Designing a minibinder for a Roseivirga pacifica GNAT protein

The target is the acetyltransferase (GNAT) domain-containing protein from Roseivirga pacifica.

Target sequence: MDVKKLMGLTTEQTEQVHQLWNAEFPSGLAHRDISAFQAFLAPLGNKTHYLLLDKTVILGWALTFDRDSERWFSILVNNKQHKKGLGKHLIETIKADNRSLNGWAVDHGNDIKSDGSPYSSPIGFYQKLGFDILSDVRLEKPGLSCVKIRWNSHHSLFGIQTHIIE

Starting binder sequence: NEISEEDLDEEELELLEEIEDIIRQAKKNYQLFGGGSEEDEDYFYRAVEEFFKEEGYDMRIVRLAIRRVQ

The two are predicted to dock like this:
């Protein structure tokens, strides 16, 4: 399953991503219609979209963009899929294109999705993929409590040593 | 072309409320995707105004909605 990179989405792709967003994120972040979702995307600078597709059906989406002189990202994967590495595949793909990735992650179990099921914290997923959890940097809004996560592509001298193949 | 809510007919008032809701939802999620300095907030409103302009909305009503949300 290949990841497709796009600078912009078609209307049909935007509709699918909007539905995925409302299904997989905490219900408090839902957009009531496609116009609200498009208005949310509009101010995000230097966007790159990443799609995991089965034919025309979007199984996963990631977005990278510029904010506050940093590279930021978000990622969603269809929960109905057998989750054998789709999120990892998206993360590895966006890592290849970026020196740094910043995001907010829910670090508790108190949020619910639109269908009433629990929103599971992705912290363990990001830690396994080499993200740092910046415990002192928090986003606190009514109905939203998140911790900043960050990944950097920089490698120590050890990284150089591991890629020397004779 | 500043207008007020009192200048609007019933259909225009419904559009005003729709646009305000769109902007409020977009702003909430925009704040999730990064820090929101005051200058960043000004940029947000300019970018959303351009979005509505490109989508062909009545910009008198869009600008009123932006003023009311701020």

Every structure and outcome here is a computer prediction, and none has been measured.

Trial 1. Y30L is predicted to be severely damaging. On the binder's first helix, Y30 rests against target P43, L44 and R67 and hydrogen bonds to R67 through both backbone and side chain. With leucine, the model cannot place the binder reliably. A shorter side chain with no ring may fail to span this patch. The starting design remains the baseline, the best design so far, on which the next trial builds.

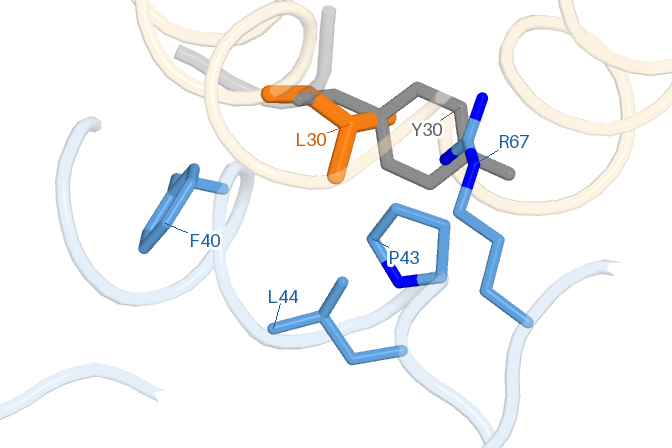
Y30L near target F40, P43, L44 and R67, with the old side chain in gray, the new one in orange and target residues in blue. These views use one predicted model apiece and draw its polar contacts as dashes; the text counts only contacts that most of the models share.

Trial 2. With A47T, the modelled interface deteriorates. Binder A47, on the second helix, touches target P43. Threonine reaches target A42 as well, but elsewhere the backbone of binder Y30 loses its hydrogen bond to target R67. A hydroxyl group may be poorly suited to this nonpolar spot, despite the added contact. The baseline keeps alanine.

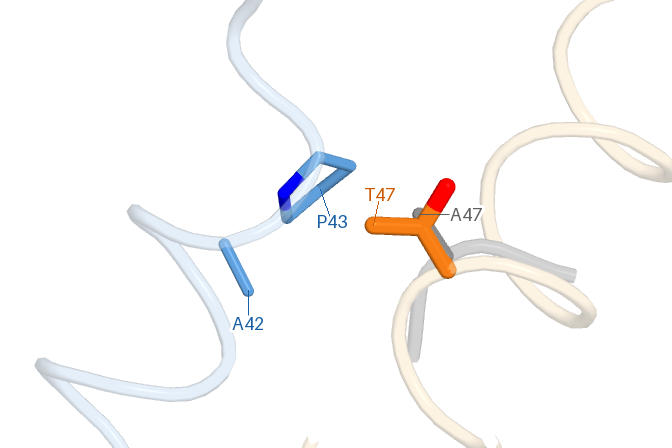
A47T beside target A42 and P43.

Trial 3. F51W greatly improves predicted binding. Farther along the binder's second helix, F51 lies against Q38, A39 and A42 of a target helix. Tryptophan keeps these partners and extends to target S35, while binder Q25 gains contact with target A36. The small alanines probably leave room for a broad ring to cover more of the helix. The gain comes despite some losses, including the hydrogen bonds from the binder Y30 side chain to target R67 and from the binder G35 backbone to target D68. W51 enters the baseline.

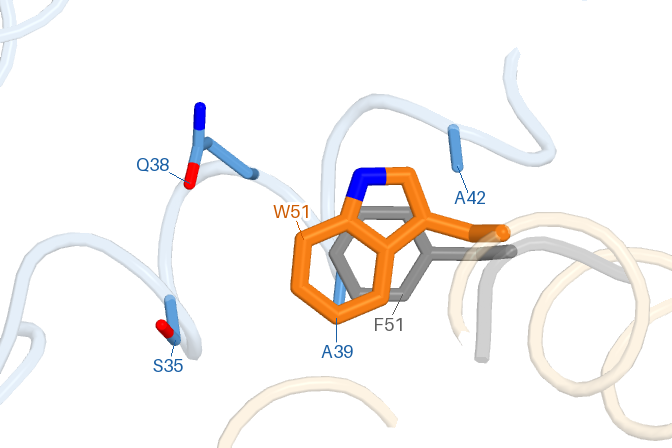
F51W against target S35, Q38, A39 and A42.

Trial 4. The predicted effect of A26E+L32Q is strongly negative. Both positions are on the binder's first helix, where A26 fits against target A39 and F40, and L32 against target L139, K141 and L144. After the replacements, no dependable binding pose emerges. Each puts a polar group on a largely nonpolar surface, where shedding water is costly, and glutamate also needs much more room than alanine. Either could be responsible, and neither is kept.

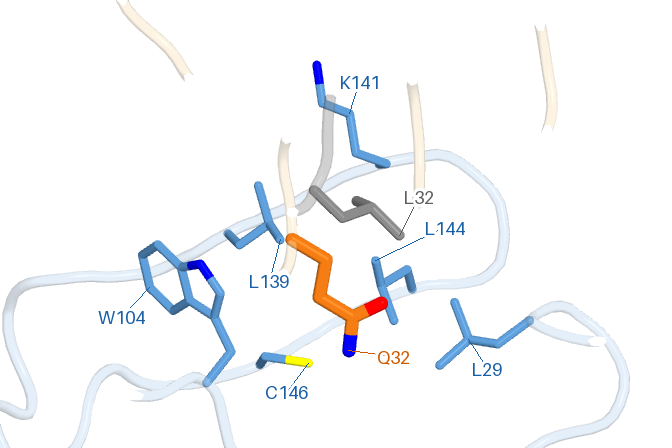
L32Q among target L29, W104, L139, K141 and L144.

Trial 5. L32I is predicted to be advantageous. Like leucine, isoleucine at this binder position meets target L139, K141 and L144, and the backbone still hydrogen bonds to target R67 and W104. Because the partners are the same, the contacts do not explain the gain. Isoleucine is equally hydrophobic but branches closer to the backbone, which may give a snugger fit. The baseline now carries I32 and W51.

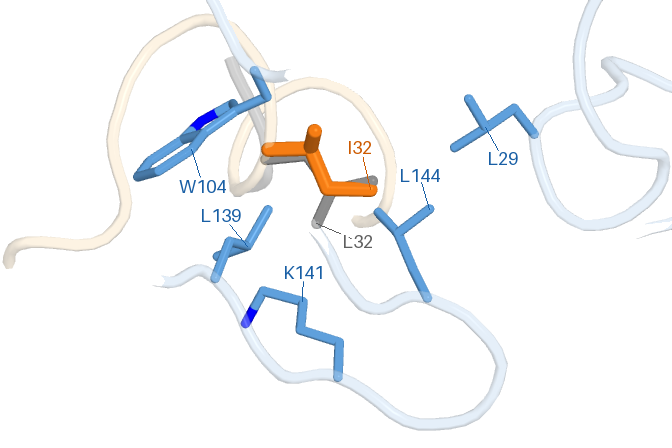
L32I among target L29, W104, L139, K141 and L144.

Trial 6. With G36D+Y43H, the modelled interface improves. G36, in the loop after the binder's first helix, has no consistent partner, whereas aspartate forms a salt bridge with target K141. On the second helix, histidine does what Y43 did, lying against target P43 and hydrogen bonding to its backbone. Binder N29 also regains contact with target L29, while binder I32 loses touch with target K141. The salt bridge is the most visible change, but a paired trial cannot assign it the credit. Both replacements join the baseline.

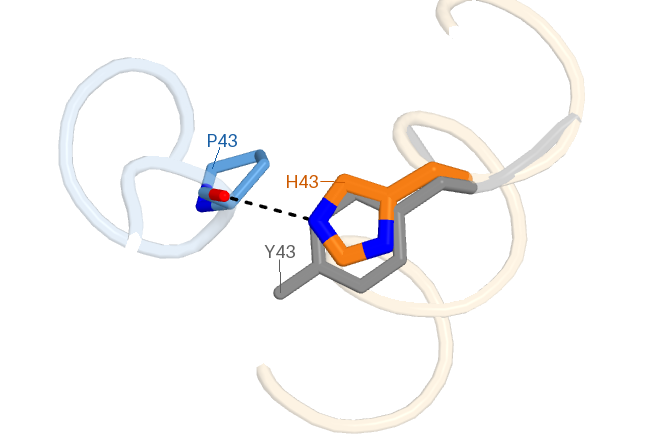
Y43H beside target P43.

Trial 7. Predicted binding is sharply reduced by Q25V+F33A. On the binder's first helix, Q25 contacts target R32 and A36 and hydrogen bonds to target D33 and the R32 backbone. Valine gives up all of this and touches only target H31. Binder F33 sits among target W21, F40 and F65, with a backbone hydrogen bond to target R67, but alanine retains only the F65 contact. Removing a ring from this aromatic cluster probably leaves a costly gap, although the lost polar contacts may matter too. The pair is discarded.

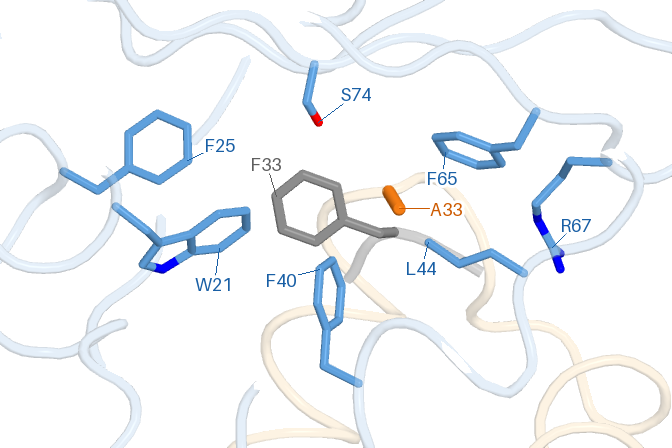
F33A near target W21, F25, F40, F65 and R67.

Trial 8. N29M+I32L makes the modelled interface deteriorate. Binder N29, on the first helix, nestles against target L29, H31 and F40 and hydrogen bonds to H31 and the L29 backbone. Methionine keeps the packing and adds target W21, but loses the hydrogen bonds. Leucine at binder position 32 adds contact with target L29, yet it reverses the favorable replacement of trial 5. That reversal, the missing hydrogen bonds or both could account for the decline. The baseline retains N29 and I32.

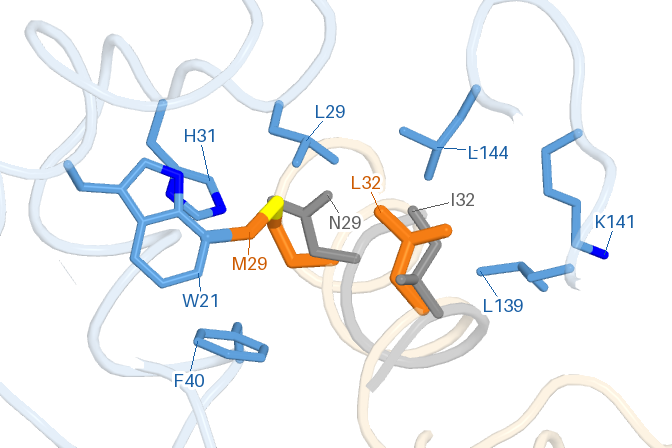
N29M+I32L near target W21, L29, H31, F40, L139 and L144.

Trial 9. For I22H+Y30I, the predicted effect is heavily negative. In the baseline, binder I22 touches target S35 from the first helix, and binder Y30 covers target P43 and L44. The variant has no trustworthy pose from which to read new contacts. As in trial 1, the loss of the tyrosine ring accompanies a collapse, which points toward position 30, although the more polar histidine at 22 may contribute. Neither replacement goes forward.

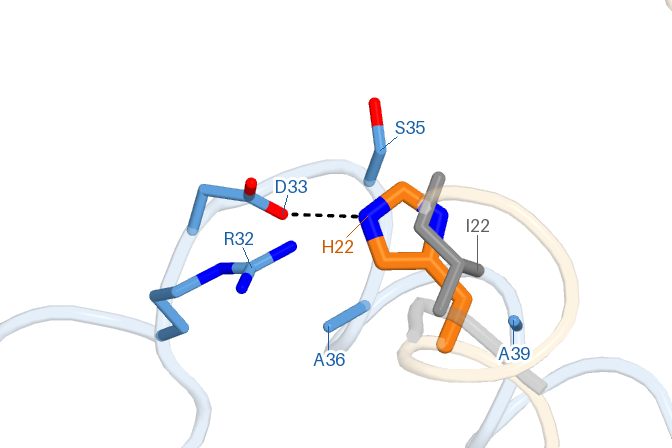
I22H near target R32, D33, S35, A36 and A39.

Trial 10. N29Y+A47I is predicted to be damaging. Tyrosine at binder position 29 keeps the packing on target L29, H31 and F40 and hydrogen bonds to the backbone of target L29 and A30. However, the hydrogen bond to target H31 disappears, and binder Q25 no longer packs against target R32. Isoleucine at binder position 47 adds target A42 to its contact with P43. A bulky ring at 29 may disturb the local fit, but the replacements cannot be separated here. The baseline stands.

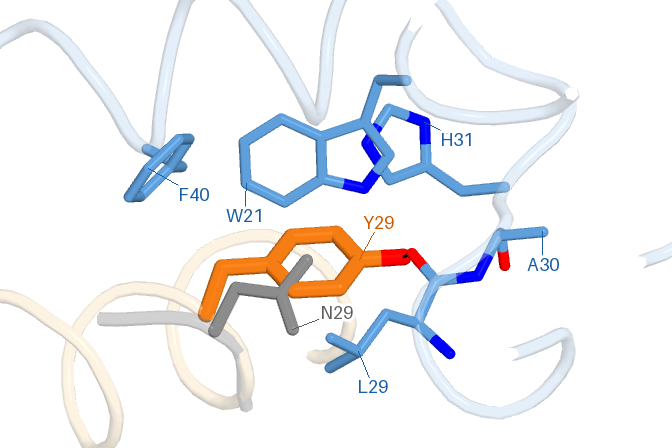
N29Y among target W21, L29, A30, H31 and F40.

Trial 11. K28Y leaves predicted binding essentially unchanged. From the binder's first helix, K28 hydrogen bonds to the backbone of target G28. Tyrosine instead bonds to the backbone of target P142 and leans on target L29, which binder N29 stops packing against. This looks like an even trade of contacts, suggesting that the positive charge is not essential. With no clear gain, lysine stays.

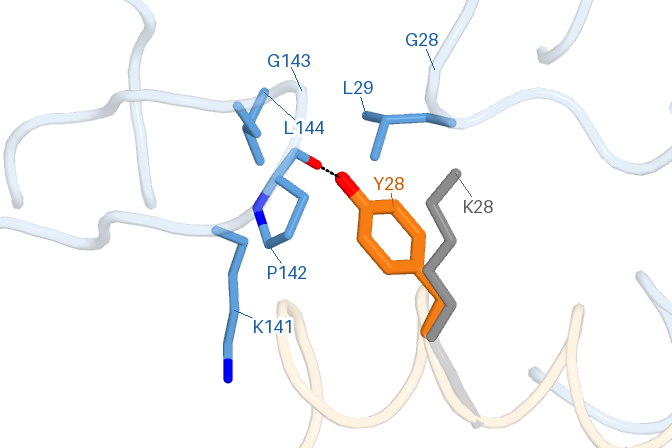
K28Y near target G28, L29, K141, P142 and L144.

Trial 12. A47M is predicted to be tolerated. Methionine touches target P43, just as binder A47 does, and finds no new partner. A long, flexible side chain can evidently be accommodated, so simple lack of space is an unlikely explanation for the threonine result in trial 2. The baseline keeps A47.

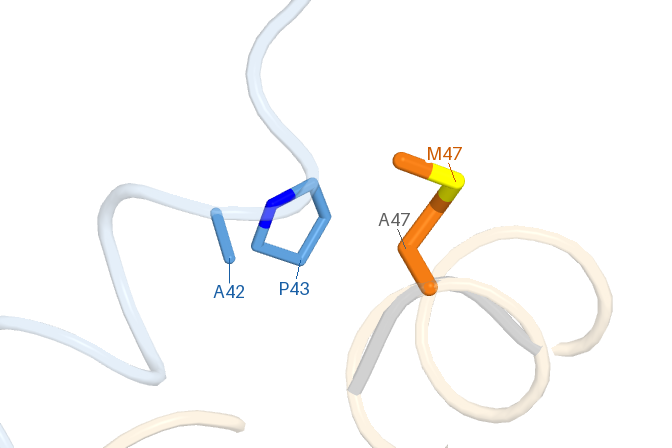
A47M beside target A42 and P43.

Trial 13. With D36H, the predicted effect is neutral. Histidine in the binder loop loses aspartate's salt bridge to target K141 and makes no lasting contact of its own. That bridge therefore seems to contribute little, as is common for charge pairs exposed to water. The gain in trial 6 may instead come from Y43H or from replacing a flexible glycine, though neither is tested alone. D36 remains.

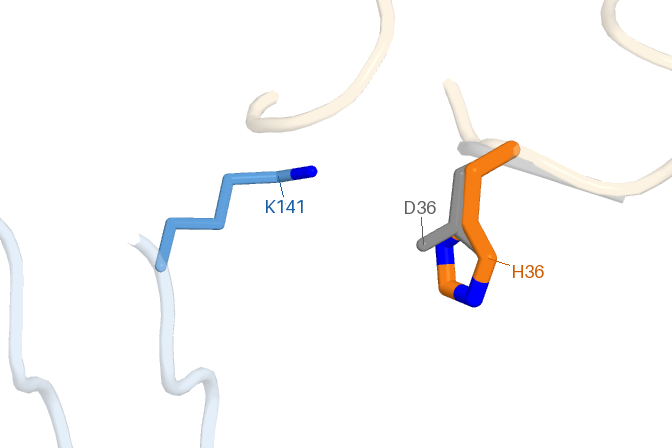
D36H near target K141.

Trial 14. N29F reduces predicted binding. Phenylalanine still meets target L29, H31 and F40, but it cannot make asparagine's side-chain hydrogen bonds, and binder Q25 again loses its packing on target R32. This trial isolates binder position 29. Methionine, tyrosine and phenylalanine all lose the hydrogen bond to target H31, and all appear in designs that fare worse, so the site probably prefers a compact polar group. Asparagine is retained.

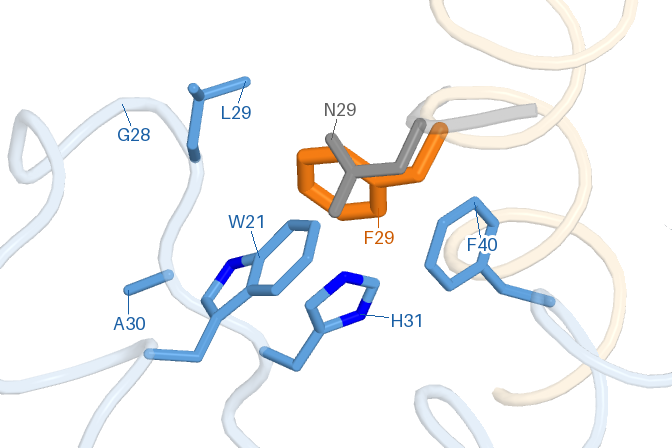
N29F among target W21, L29, A30, H31 and F40.

Trial 15. The modelled interface holds steady with Q31E+G34A. Near the end of the binder's first helix, Q31 only grazes target K141, and glutamate turns that into a salt bridge. At binder position 34, glycine and alanine alike just brush target L44 and R67. Unless the replacements offset each other, this is another sign that pairing a charge with target K141 brings little. Neither is adopted.

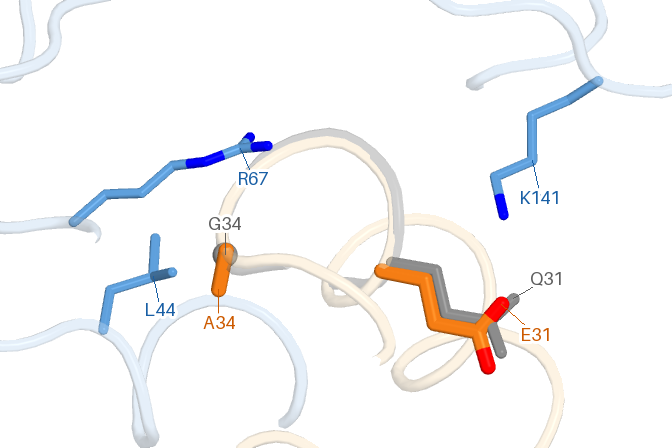
Q31E+G34A near target L44, R67 and K141.

Trial 16. Predicted binding is unchanged by A47V. Valine at this binder position touches target A42 and P43, the same partners as threonine in trial 2. The two side chains are similar in shape, but valine has a methyl where threonine has a hydroxyl. This supports polarity as threonine's problem, with the caveat that the baseline has changed between the trials. Alanine stays in place.

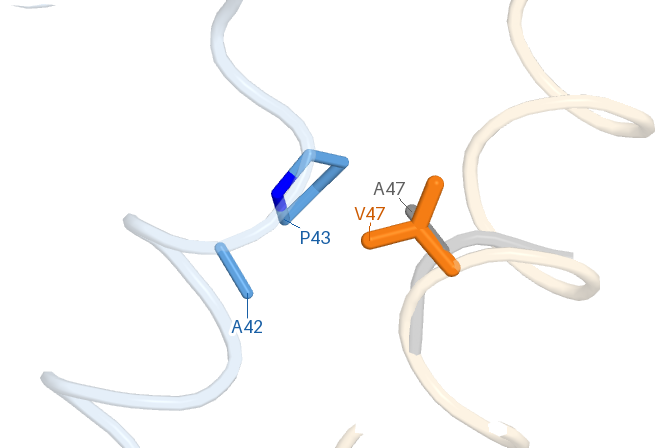
A47V beside target A42 and P43.

Trial 17. Q25N is predicted to be tolerated. The shorter amide keeps its hydrogen bond to the backbone of target R32 and its packing on target R32 and A36. It loses the bond to target D33, but gains one to the backbone of target A30 and touches target H31. Nearby, binder D21 exchanges its salt bridge with target R32 for simple packing. This target loop appears to accept more than one polar arrangement. The baseline keeps Q25.

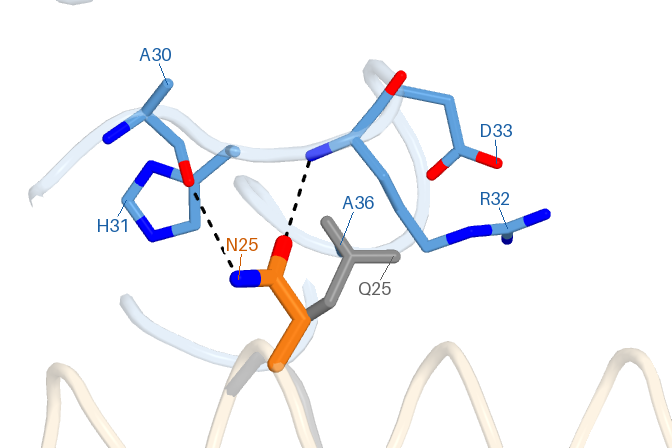
Q25N beside target A30, H31, R32, D33 and A36.

Trial 18. Y57F has no appreciable effect on predicted binding. Y57 lies in a binder loop after the second helix and makes only glancing contact with target S35. Without the hydroxyl, even that contact fades. The position is probably too peripheral for so small a change to matter, and tyrosine is kept.

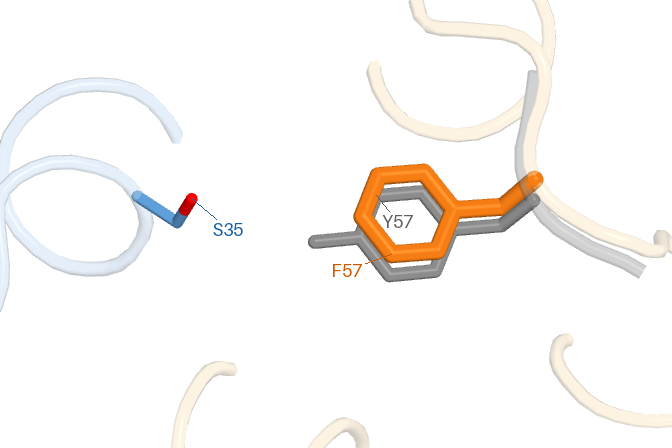
Y57F near target S35.

Trial 19. With Q25S, the modelled interface neither improves nor deteriorates. Serine gives up glutamine's packing and its bond to target D33, keeping only the hydrogen bond to the backbone of target R32. Binder D21 and I22 pick up packing on target R32 and A36, respectively, which may compensate. Glutamine, asparagine and serine all make the bond to the R32 backbone, whereas valine in trial 7 does not. The tolerance here makes F33A the likelier source of that trial's large loss, without clearing valine. Q25S is not adopted.

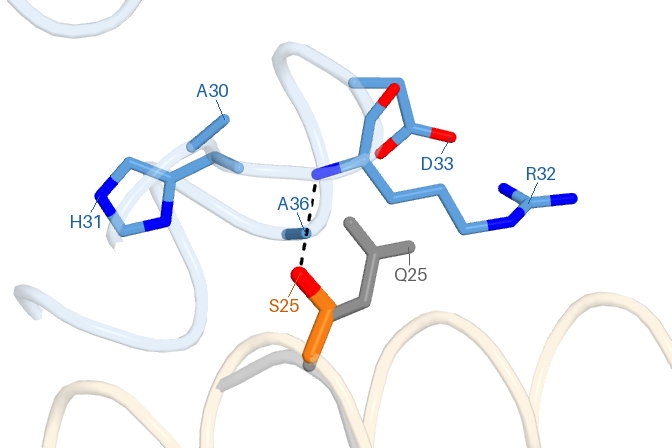
Q25S beside target A30, H31, R32, D33 and A36.

The best design overall is the baseline reached in trial 6, carrying L32I+G36D+Y43H+F51W. Its interface is modelled with confidence, and its predicted binding is far better than that of the starting design.

Final binder sequence: NEISEEDLDEEELELLEEIEDIIRQAKKNYQIFGGDSEEDEDHFYRAVEEWFKEEGYDMRIVRLAIRRVQ

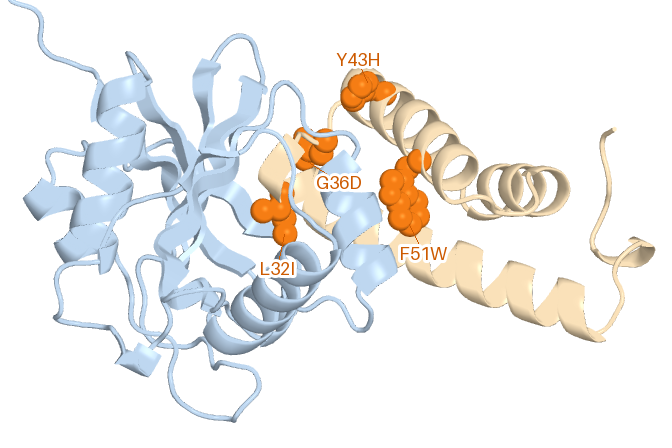
The final complex, with the target in pale blue, the binder in pale orange and the side chains that differ from the start as orange spheres.

The predictions favor a binder that covers this target's nonpolar patches with well-fitted side chains. The clearest gains come from tryptophan at binder position 51, spread over target S35, Q38, A39 and A42, and isoleucine at 32, against target L139 and L144. They also favor keeping tyrosine at binder position 30, over target P43 and L44. Phenylalanine at 33, among target W21, F40 and F65, and alanine at 26, against target A39 and F40, look important too, although each is changed only as part of a pair.

Among the polar contacts, the predictions favor asparagine at binder position 29, bonded to target H31 and the backbone of target L29. Binder position 25 accepts glutamine, asparagine or serine, each bonded to the backbone of target R32. Around target P43, binder position 47 accepts alanine, valine or methionine, and histidine at 43 belongs to a favorable pair with aspartate at 36. Binder positions 28, 31, 34, 36 and 57 tolerate the replacements tried on the final baseline.

The changes to avoid, on these predictions, are an aliphatic residue at binder position 30, a bulky hydrophobic one at 29 and threonine at 47. On less direct evidence, so are shrinking binder F33 and placing charged or polar groups at 26 and 32. Salt bridges to target K141 show no clear benefit of their own, so the predictions favor attending first to the fit at positions 51, 32 and 30 and the hydrogen bonds at 29.